A site that mixes exposed backbone, small hydrophobic patches and charges of both signs poses an awkward chemical problem: a binder has to cover the greasy parts without leaving polar groups buried and unpaired. Here that site belongs to large ribosomal subunit protein eL8 from Candidatus Micrarchaeum, and the binder is a 72-residue helical minibinder. The structures and binding effects described here are all computed, not measured.

The target sequence is: MSKSYVKFEVSKDVMSKTYEALQLARQSGKIKKGVNEATKSIERGAAKLVVMAEDVEPEEVIMHLPQLCEQKKIPFTYVASKKDLGKSIGLSVQCAAVAVEELGGSAHAINDIIAQVTGVSGKPKEQKESKEQKPAEHEHKQEKPQHEHKQEPEAKKEEPKKEKSEEKHEHKAAEQSE

The starting binder is: QNLSYRELFILLKEKFKENPSSKKIFIQQFGPQGYELIEIFEDPKVTAKDFEAFMDEDDQEAKENMSRFLNQ

Co-folded model of the target and the binder:
Amino acid sequence: MSKSYVKFEVSKDVMSKTYEALQLARQSGKIKKGVNEATKSIERGAAKLVVMAEDVEPEEVIMHLPQLCEQKKIPFTYVASKKDLGKSIGLSVQCAAVAVEELGGSAHAINDIIAQVTGVSGKPKEQKESKEQKPAEHEHKQEKPQHEHKQEPEAKKEEPKKEKSEEKHEHKAAEQSE
Amino acid sequence: QNLSYRELFILLKEKFKENPSSKKIFIQQFGPQGYELIEIFEDPKVTAKDFEAFMDEDDQEAKENMSRFLNQ
Repeated sequence: MSKSYVKFEVSKDVMSKTYEALQLARQSGKIKKGVNEATKSIERGAAKLVVMAEDVEPEEVIMHLPQLCEQKKIPFTYVASKKDLGKSIGLSVQCAAVAVEELGGSAHAINDIIAQVTGVSGKPKEQKESKEQKPAEHEHKQEKPQHEHKQEPEAKKEEPKKEKSEEKHEHKAAEQSE
Repeated sequence: QNLSYRELFILLKEKFKENPSSKKIFIQQFGPQGYELIEIFEDPKVTAKDFEAFMDEDDQEAKENMSRFLNQ
């Protein structure tokens, strides 16, 4: 049922959403197909989500990918078969792994998938559990193409830099605090 | 030397058919992706066009590595 490289269980619903999101990313985004290209994409830090099939044999084909994704802090998930993975990206051949580099029209779907799989494997670092809000804000604003997804403008991590958003109550007379 | 992916597909498929022991050497040289590629080469439904679509046309390193394997 699950192989050693499958680090967590993924529901059938998430797998189905993943196939659909990949179809959208193929049409309007940028994906890398196959274990070799996915590995290069992860090493360069370009991948935004990595998808692996659960039926890859021998496991040596793919077993390095979860560890590499964890080292590079790139989210990853699984789907049930290489055949369906290849089909979802328009191939007539089986595909063991795919990396999404540009989300395109799949951005909402892929962000939802990421939230589901990272919530299952992690613990909420806190601060964001807030409503929803809006949160998606920090990774949602690709204003500078780097990793960061949050580093500069508002300061650091903690996000609170969004600080400016908390003060407006006290100085509503000054109007701009936020 | 600078073979296309279609040419590489045809030649590698023929090499593995005529000399099956070379598949093990290919896998040792290409590491994890070698297994994925061998499955493609052995699937009788896969065409050279399908292989070309799977590979990244700009990946010259992959082309060179496959060409080198054929010439050894």

In the starting model, helix 3 of the binder touches target P58, V61 and K82 and the backbone around target V35, while helix 4 lies against the target loop carrying L91, S92 and V93. Each mutant is built from, and compared with, the working design, meaning the best one so far. Residues belong to the binder unless marked as the target's.

The mutant E39->I/F54->N is disfavored by the calculation. E39, on helix 3, forms a salt bridge with target K82, and F54, on helix 4, rests against target G34, L91 and V93. Isoleucine cannot pair with a charge, and asparagine is a small, polar substitute for an aromatic ring. Either loss could matter, but the mutant has no reliable modelled position to inspect.

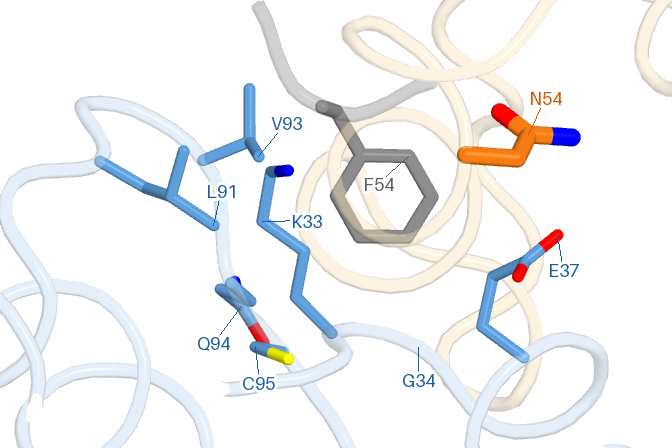
F54->N, overlaid on the earlier pose near target G34, L91 and V93, with the old side chain gray, the new one orange and target residues blue. Each close-up shows one of several predicted models, with close polar atoms joined by dashes; a bond that most other predictions lack is treated as absent in the text.

With D50->E/A53->M/F54->Y, predicted affinity decreases. All three positions lie on helix 4, where D50 touches target S92 and the backbone of A53 hydrogen-bonds to target K33. Every swap adds bulk, so crowding against the target is plausible. The mutant cannot be placed with confidence, and the starting binder remains the working design.

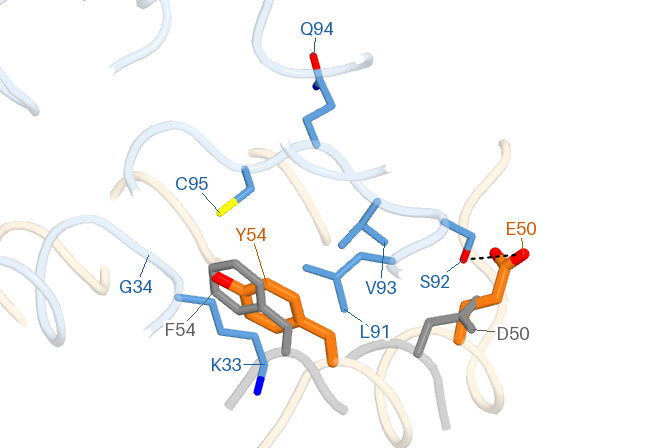
F54->Y and D50->E beside target K33, G34 and the stretch from L91 to C95.

M55->F is favored by the calculation and is carried forward. This loop position only grazes target K33, whether it holds methionine or phenylalanine. Elsewhere, E61 gains a salt bridge with target K40, and P32 loses contact with target H64. The stiffer side chain may alter how the loop settles, but its own contacts do not explain the gain.

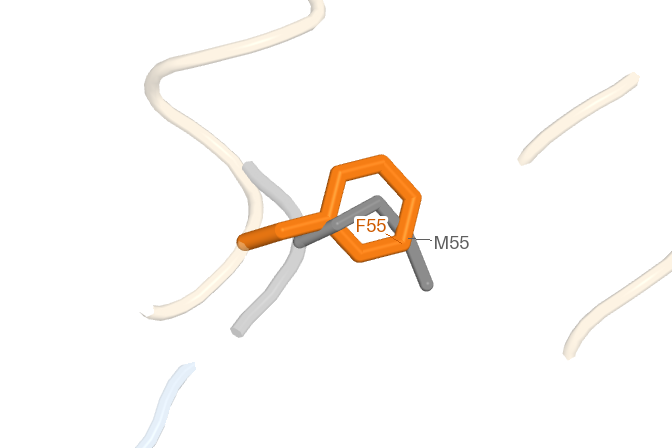
M55->F, with no target residue near enough to draw.

Predicted affinity increases with N19->E/F41->L/V46->A, and all three swaps join the working design. Position 19, in a loop, and position 41, on helix 3, make no steady target contact before or after. In another loop, V46 lies against target V93, which the smaller alanine only brushes.

D43 now reaches target V93, and Y35 gains packing and a hydrogen bond with target E60. Lost are the packing of E36 against target A96, the hydrogen bond from A53 to target K33 and the salt bridge from E61 to target K40. Trimming position 46 may let its loop sit differently around the target valine, although no single swap can be given the credit.

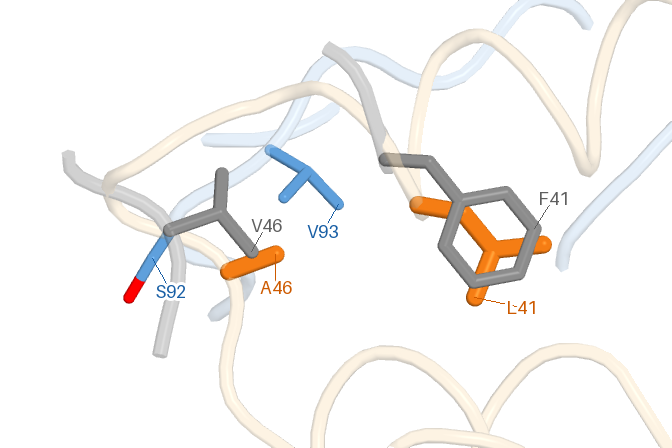
V46->A and F41->L, shown with target S92 and V93.

A53->P is strongly disfavored. Alanine makes only glancing contact with target K33 and L91, whereas proline packs against that leucine; meanwhile Y35 loses its hold on target E60. Proline lacks the amide hydrogen used in helical hydrogen bonds and restricts the backbone, so strain in helix 4 may outweigh the added contact.

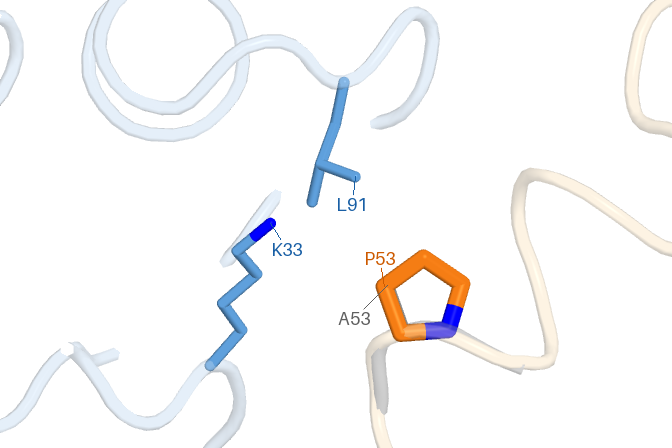
A53->P next to target K33 and L91.

For F54->A/D56->Y, predicted affinity decreases sharply. In the working design, F54 nestles among target K33, G34, L91, V93 and C95, a space that a methyl group could hardly fill. The loop residue D56 forms a salt bridge with target K32 while lying near the like charge of target E37. Tyrosine would remove the attraction along with the repulsion. No dependable complex emerges, and the two costs cannot be separated.

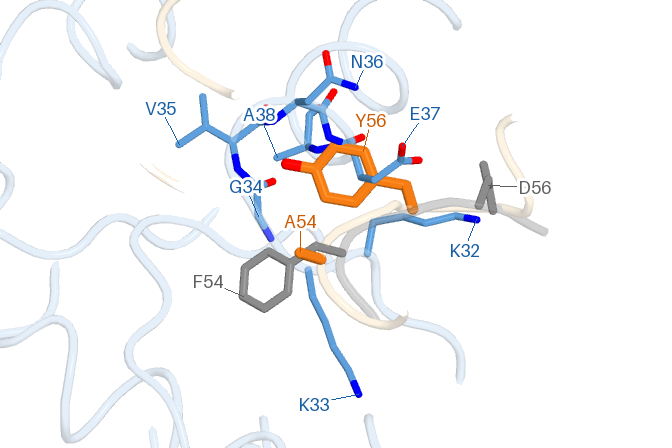
D56->Y and F54->A, overlaid on the earlier pose beside target K32 through A38.

The calculation strongly disfavors A46->Q. Alanine just skims target V93, and with glutamine the binding arrangement becomes uncertain. Both valine and alanine are accommodated here, which suggests that a longer, polar side chain fits poorly beside the hydrophobic target residue. A position that makes little contact can still be restrictive.

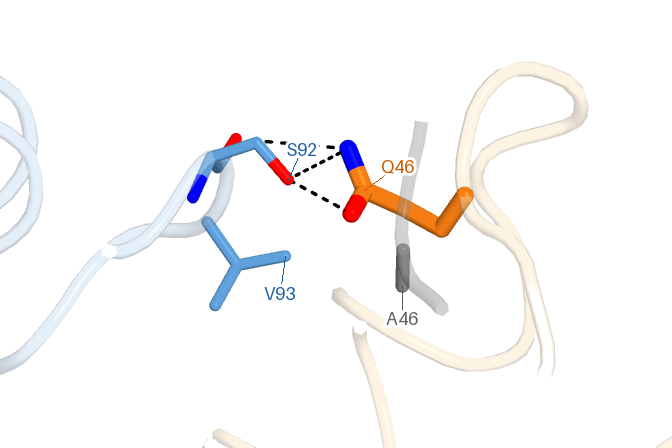
A46->Q near target S92 and V93.

Y35->F/E39->D/D56->K brings a large decrease in predicted affinity. Y35, on helix 3, lies against target P58, E60 and V61 and hydrogen-bonds to that glutamate; phenylalanine keeps the ring but drops the hydroxyl. Aspartate at 39 keeps the charge but has less reach toward target K82. Lysine at 56 might suit target E37, yet would repel its former partner, target K32. Without a trustworthy model of the mutant complex, all three remain possible causes.

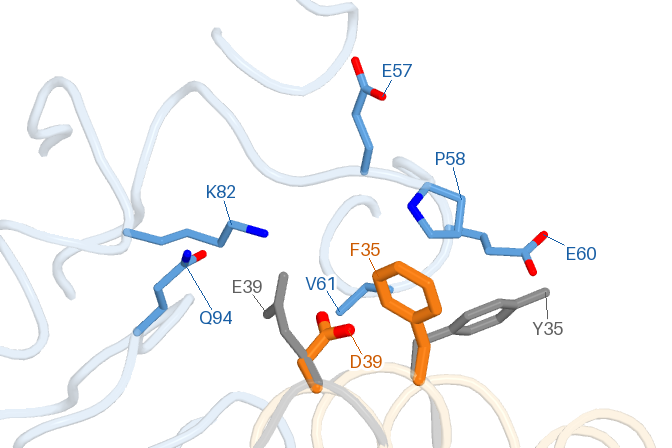
Y35->F and E39->D, overlaid on the earlier pose with target P58, E60, V61 and K82.

The mutant E36->T/K45->Q/D56->H is heavily disfavored. From helix 3, E36 touches target G34 and hydrogen-bonds to the backbone of target V35 and A96. A carboxylate is a good partner for exposed backbone amides, and threonine is probably too short to replace it. The loop residue K45 only brushes target S92, while histidine at 56 gives up the negative charge paired with target K32. The mutant finds no convincing placement, so the blame stays undivided.

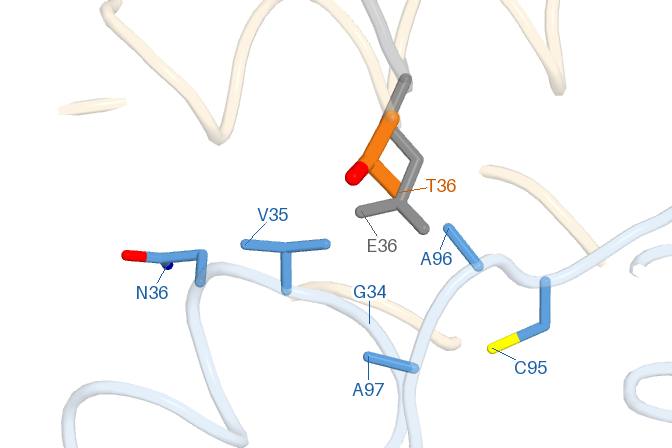
E36->T among target G34, V35, N36, C95, A96 and A97.

With F54->Y alone, predicted affinity decreases greatly. Phenylalanine contacts target K33, G34, L91, V93 and C95, but tyrosine keeps only the glycine. D50 also loses its hydrogen bond to the backbone of target S92 and its contact with target V93, and Y35 stops packing against target E60.

Some earlier interactions return (E36 with target A96, A53 with target K33, E61 with target K40), but they do not compensate. This swap isolates one hydroxyl group, and the likely lesson is that a snug, largely nonpolar pocket has neither room nor a partner for it. That reading also fits the mutants containing asparagine or alanine here, which would underfill the pocket.

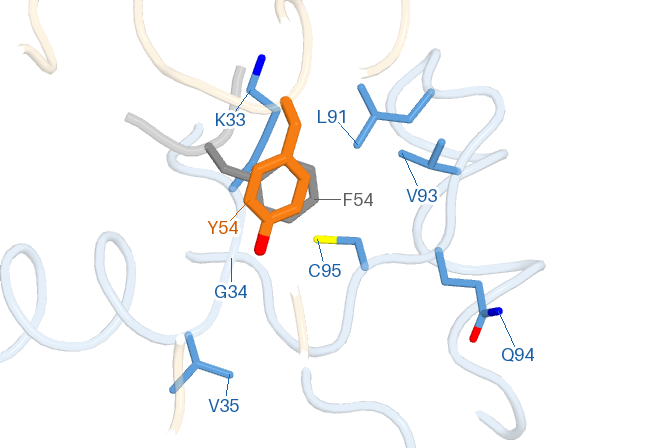
F54->Y surrounded by target K33, G34, L91, V93 and C95.

P32->A is favored and enters the working design. Both residues touch target V61 from helix 3. Y35 loses its packing and hydrogen bond with target E60, and E36 its hydrogen bond to target A96, so the contacts do not account for the gain. Alanine may simply suit this helical backbone better. The result also suggests that the contact with target E60 is dispensable.

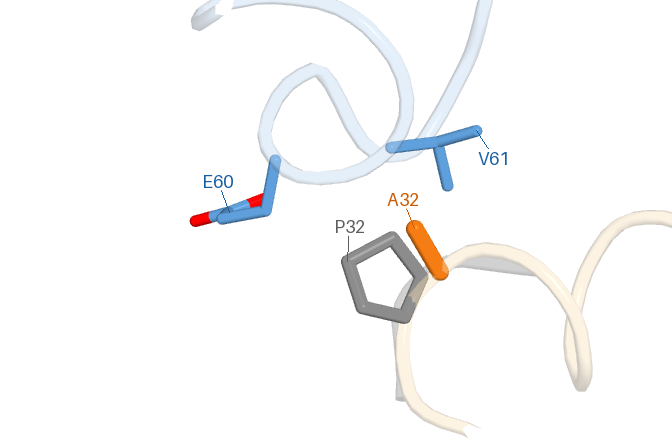
P32->A beside target E60 and V61.

Predicted affinity decreases steeply for K45->Y. The lysine's light touch on target S92 gives way to no steady contact at all. Around it, D43 leaves target V93, D50 loses its hydrogen bond to target S92 and F54 parts from target K33, although the A53 backbone regains its bond to that lysine. A bulky ring may disturb the binder loop and, through it, the neighbors that grip the target.

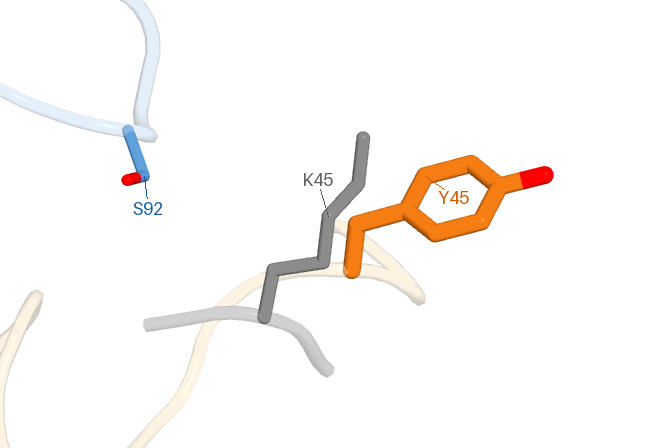
K45->Y with target S92.

A32->I/A53->Y is strongly disfavored by the calculation. Locally, each larger side chain finds more to touch: isoleucine reaches target V35 as well as V61, and tyrosine settles against target L91. However, the binder as a whole moves, and I40 on helix 3 loses contact with target V93. One or both swaps may act as a wedge, adding local contact at the expense of the overall fit.

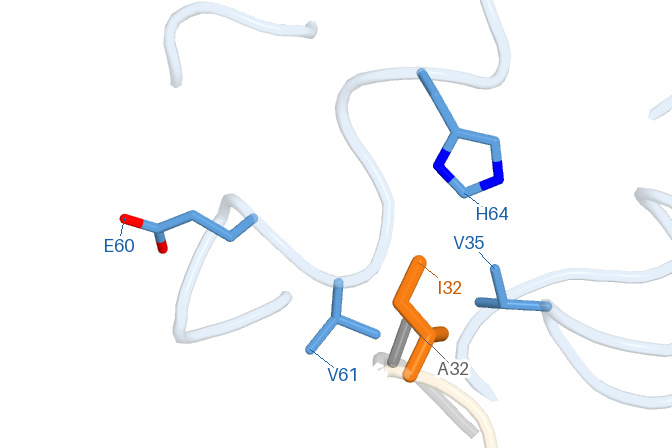
A32->I near target V35, E60, V61 and H64.

For Y35->L/F55->K, the calculation gives a large decrease in predicted affinity. Y35 covers target P58 and V61, and leucine lacks the flat aromatic face that stacks well on a proline ring. F55 by now lightly touches target E37, so a lysine could in principle find an opposite charge there. The mutant has no well-defined bound position, and either lost ring could be responsible.

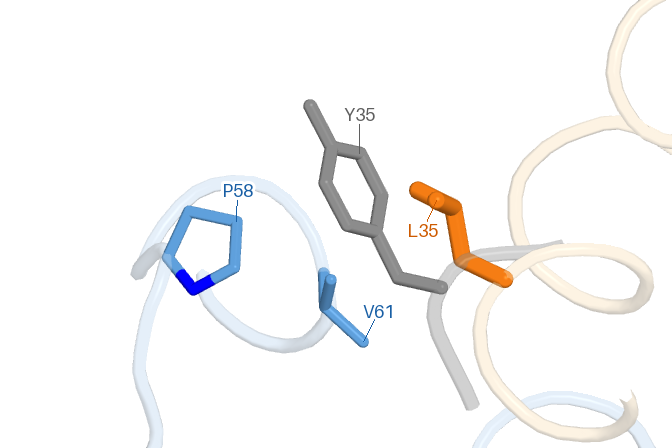
Y35->L beside target P58 and V61.

The pair L3->Y/M66->F is favored, and both swaps are kept. Position 3 sits in a loop near the amino terminus and position 66 on helix 5, and neither has a steady target contact before or after. The aromatic side chains might improve the binder's own packing, but the interface offers no explanation.

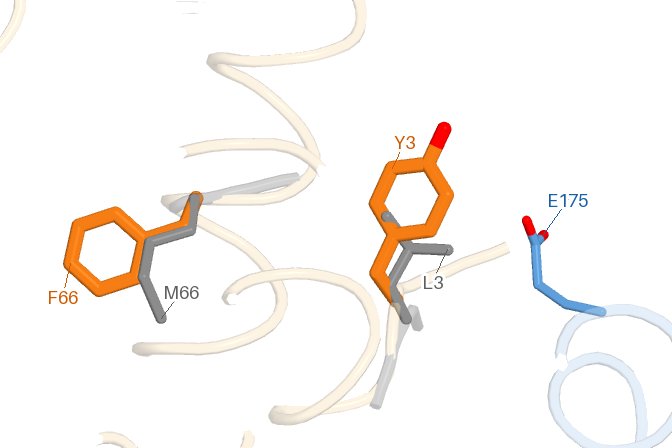
L3->Y and M66->F, with the old binder overlaid on the new pose and target E175 drawn.

With I25->E, predicted affinity decreases markedly. Neither residue makes lasting contact with the target from this spot on helix 2, yet the binder shifts and E36 loses a hydrogen bond to the backbone of target N36. If isoleucine helps hold the helices together, a charge in its place could unsettle the scaffold that positions helix 3.

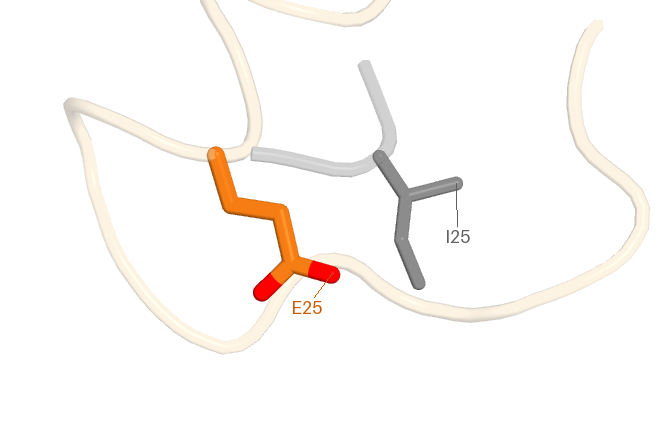
I25->E, with the old binder overlaid on the new pose and no target residue close enough to show.

K13->R leaves predicted affinity essentially unchanged and is not adopted. One long, positive side chain replaces another on helix 1, and neither engages the target steadily, which is consistent with a neutral result.

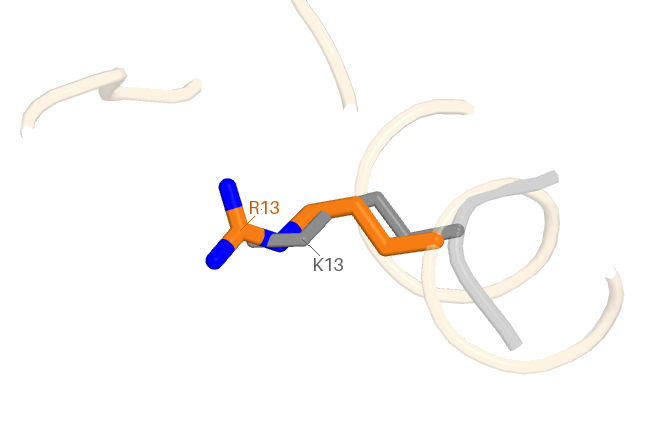
K13->R, with no target residue within drawing range.

The best design overall therefore carries L3->Y/N19->E/P32->A/F41->L/V46->A/M55->F/M66->F. It is strongly favored over the starting binder, and its interface is predicted with confidence.

Its sequence is: QNYSYRELFILLKEKFKEEPSSKKIFIQQFGAQGYELIEILEDPKATAKDFEAFFDEDDQEAKENFSRFLNQ

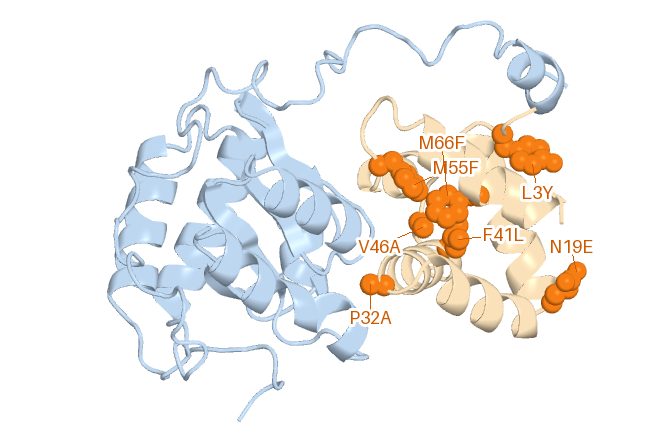
The whole final complex, with the target pale blue, the binder pale orange and side chains that differ from the start as orange spheres.

Against this target, the predictions favor a phenylalanine at binder position 54, fitted among target K33, G34, L91, V93 and C95. I40, D43 and D50 add packing around target V93, with D50 also hydrogen-bonding to the backbone of target S92. On the other hydrophobic patch, the favored arrangement has a small alanine at 32 against target V61 and a tyrosine ring at 35 over target P58 and V61, with Q33 touching target N36 nearby.

The favored polar contacts come largely from acidic side chains. E36 bonds to the backbone of target V35 and N36, while E39, D56 and D59 pair with target K82, K32 and K40, respectively, even though the last two aspartates lie near target E37. Support for the individual needs of positions 35, 36, 39 and 56 is less direct, because they change only in combined mutants, and D59 is never varied.

The predictions disfavor a hydroxyl on the ring at 54, proline at 53, glutamine at 46, tyrosine at 45, a negative charge at 25, and added bulk at 32 and 53 together. They favor keeping the central contacts intact and seeking gains at the rim and in the scaffold, with small side chains at 32 and 46 and phenylalanine at 55.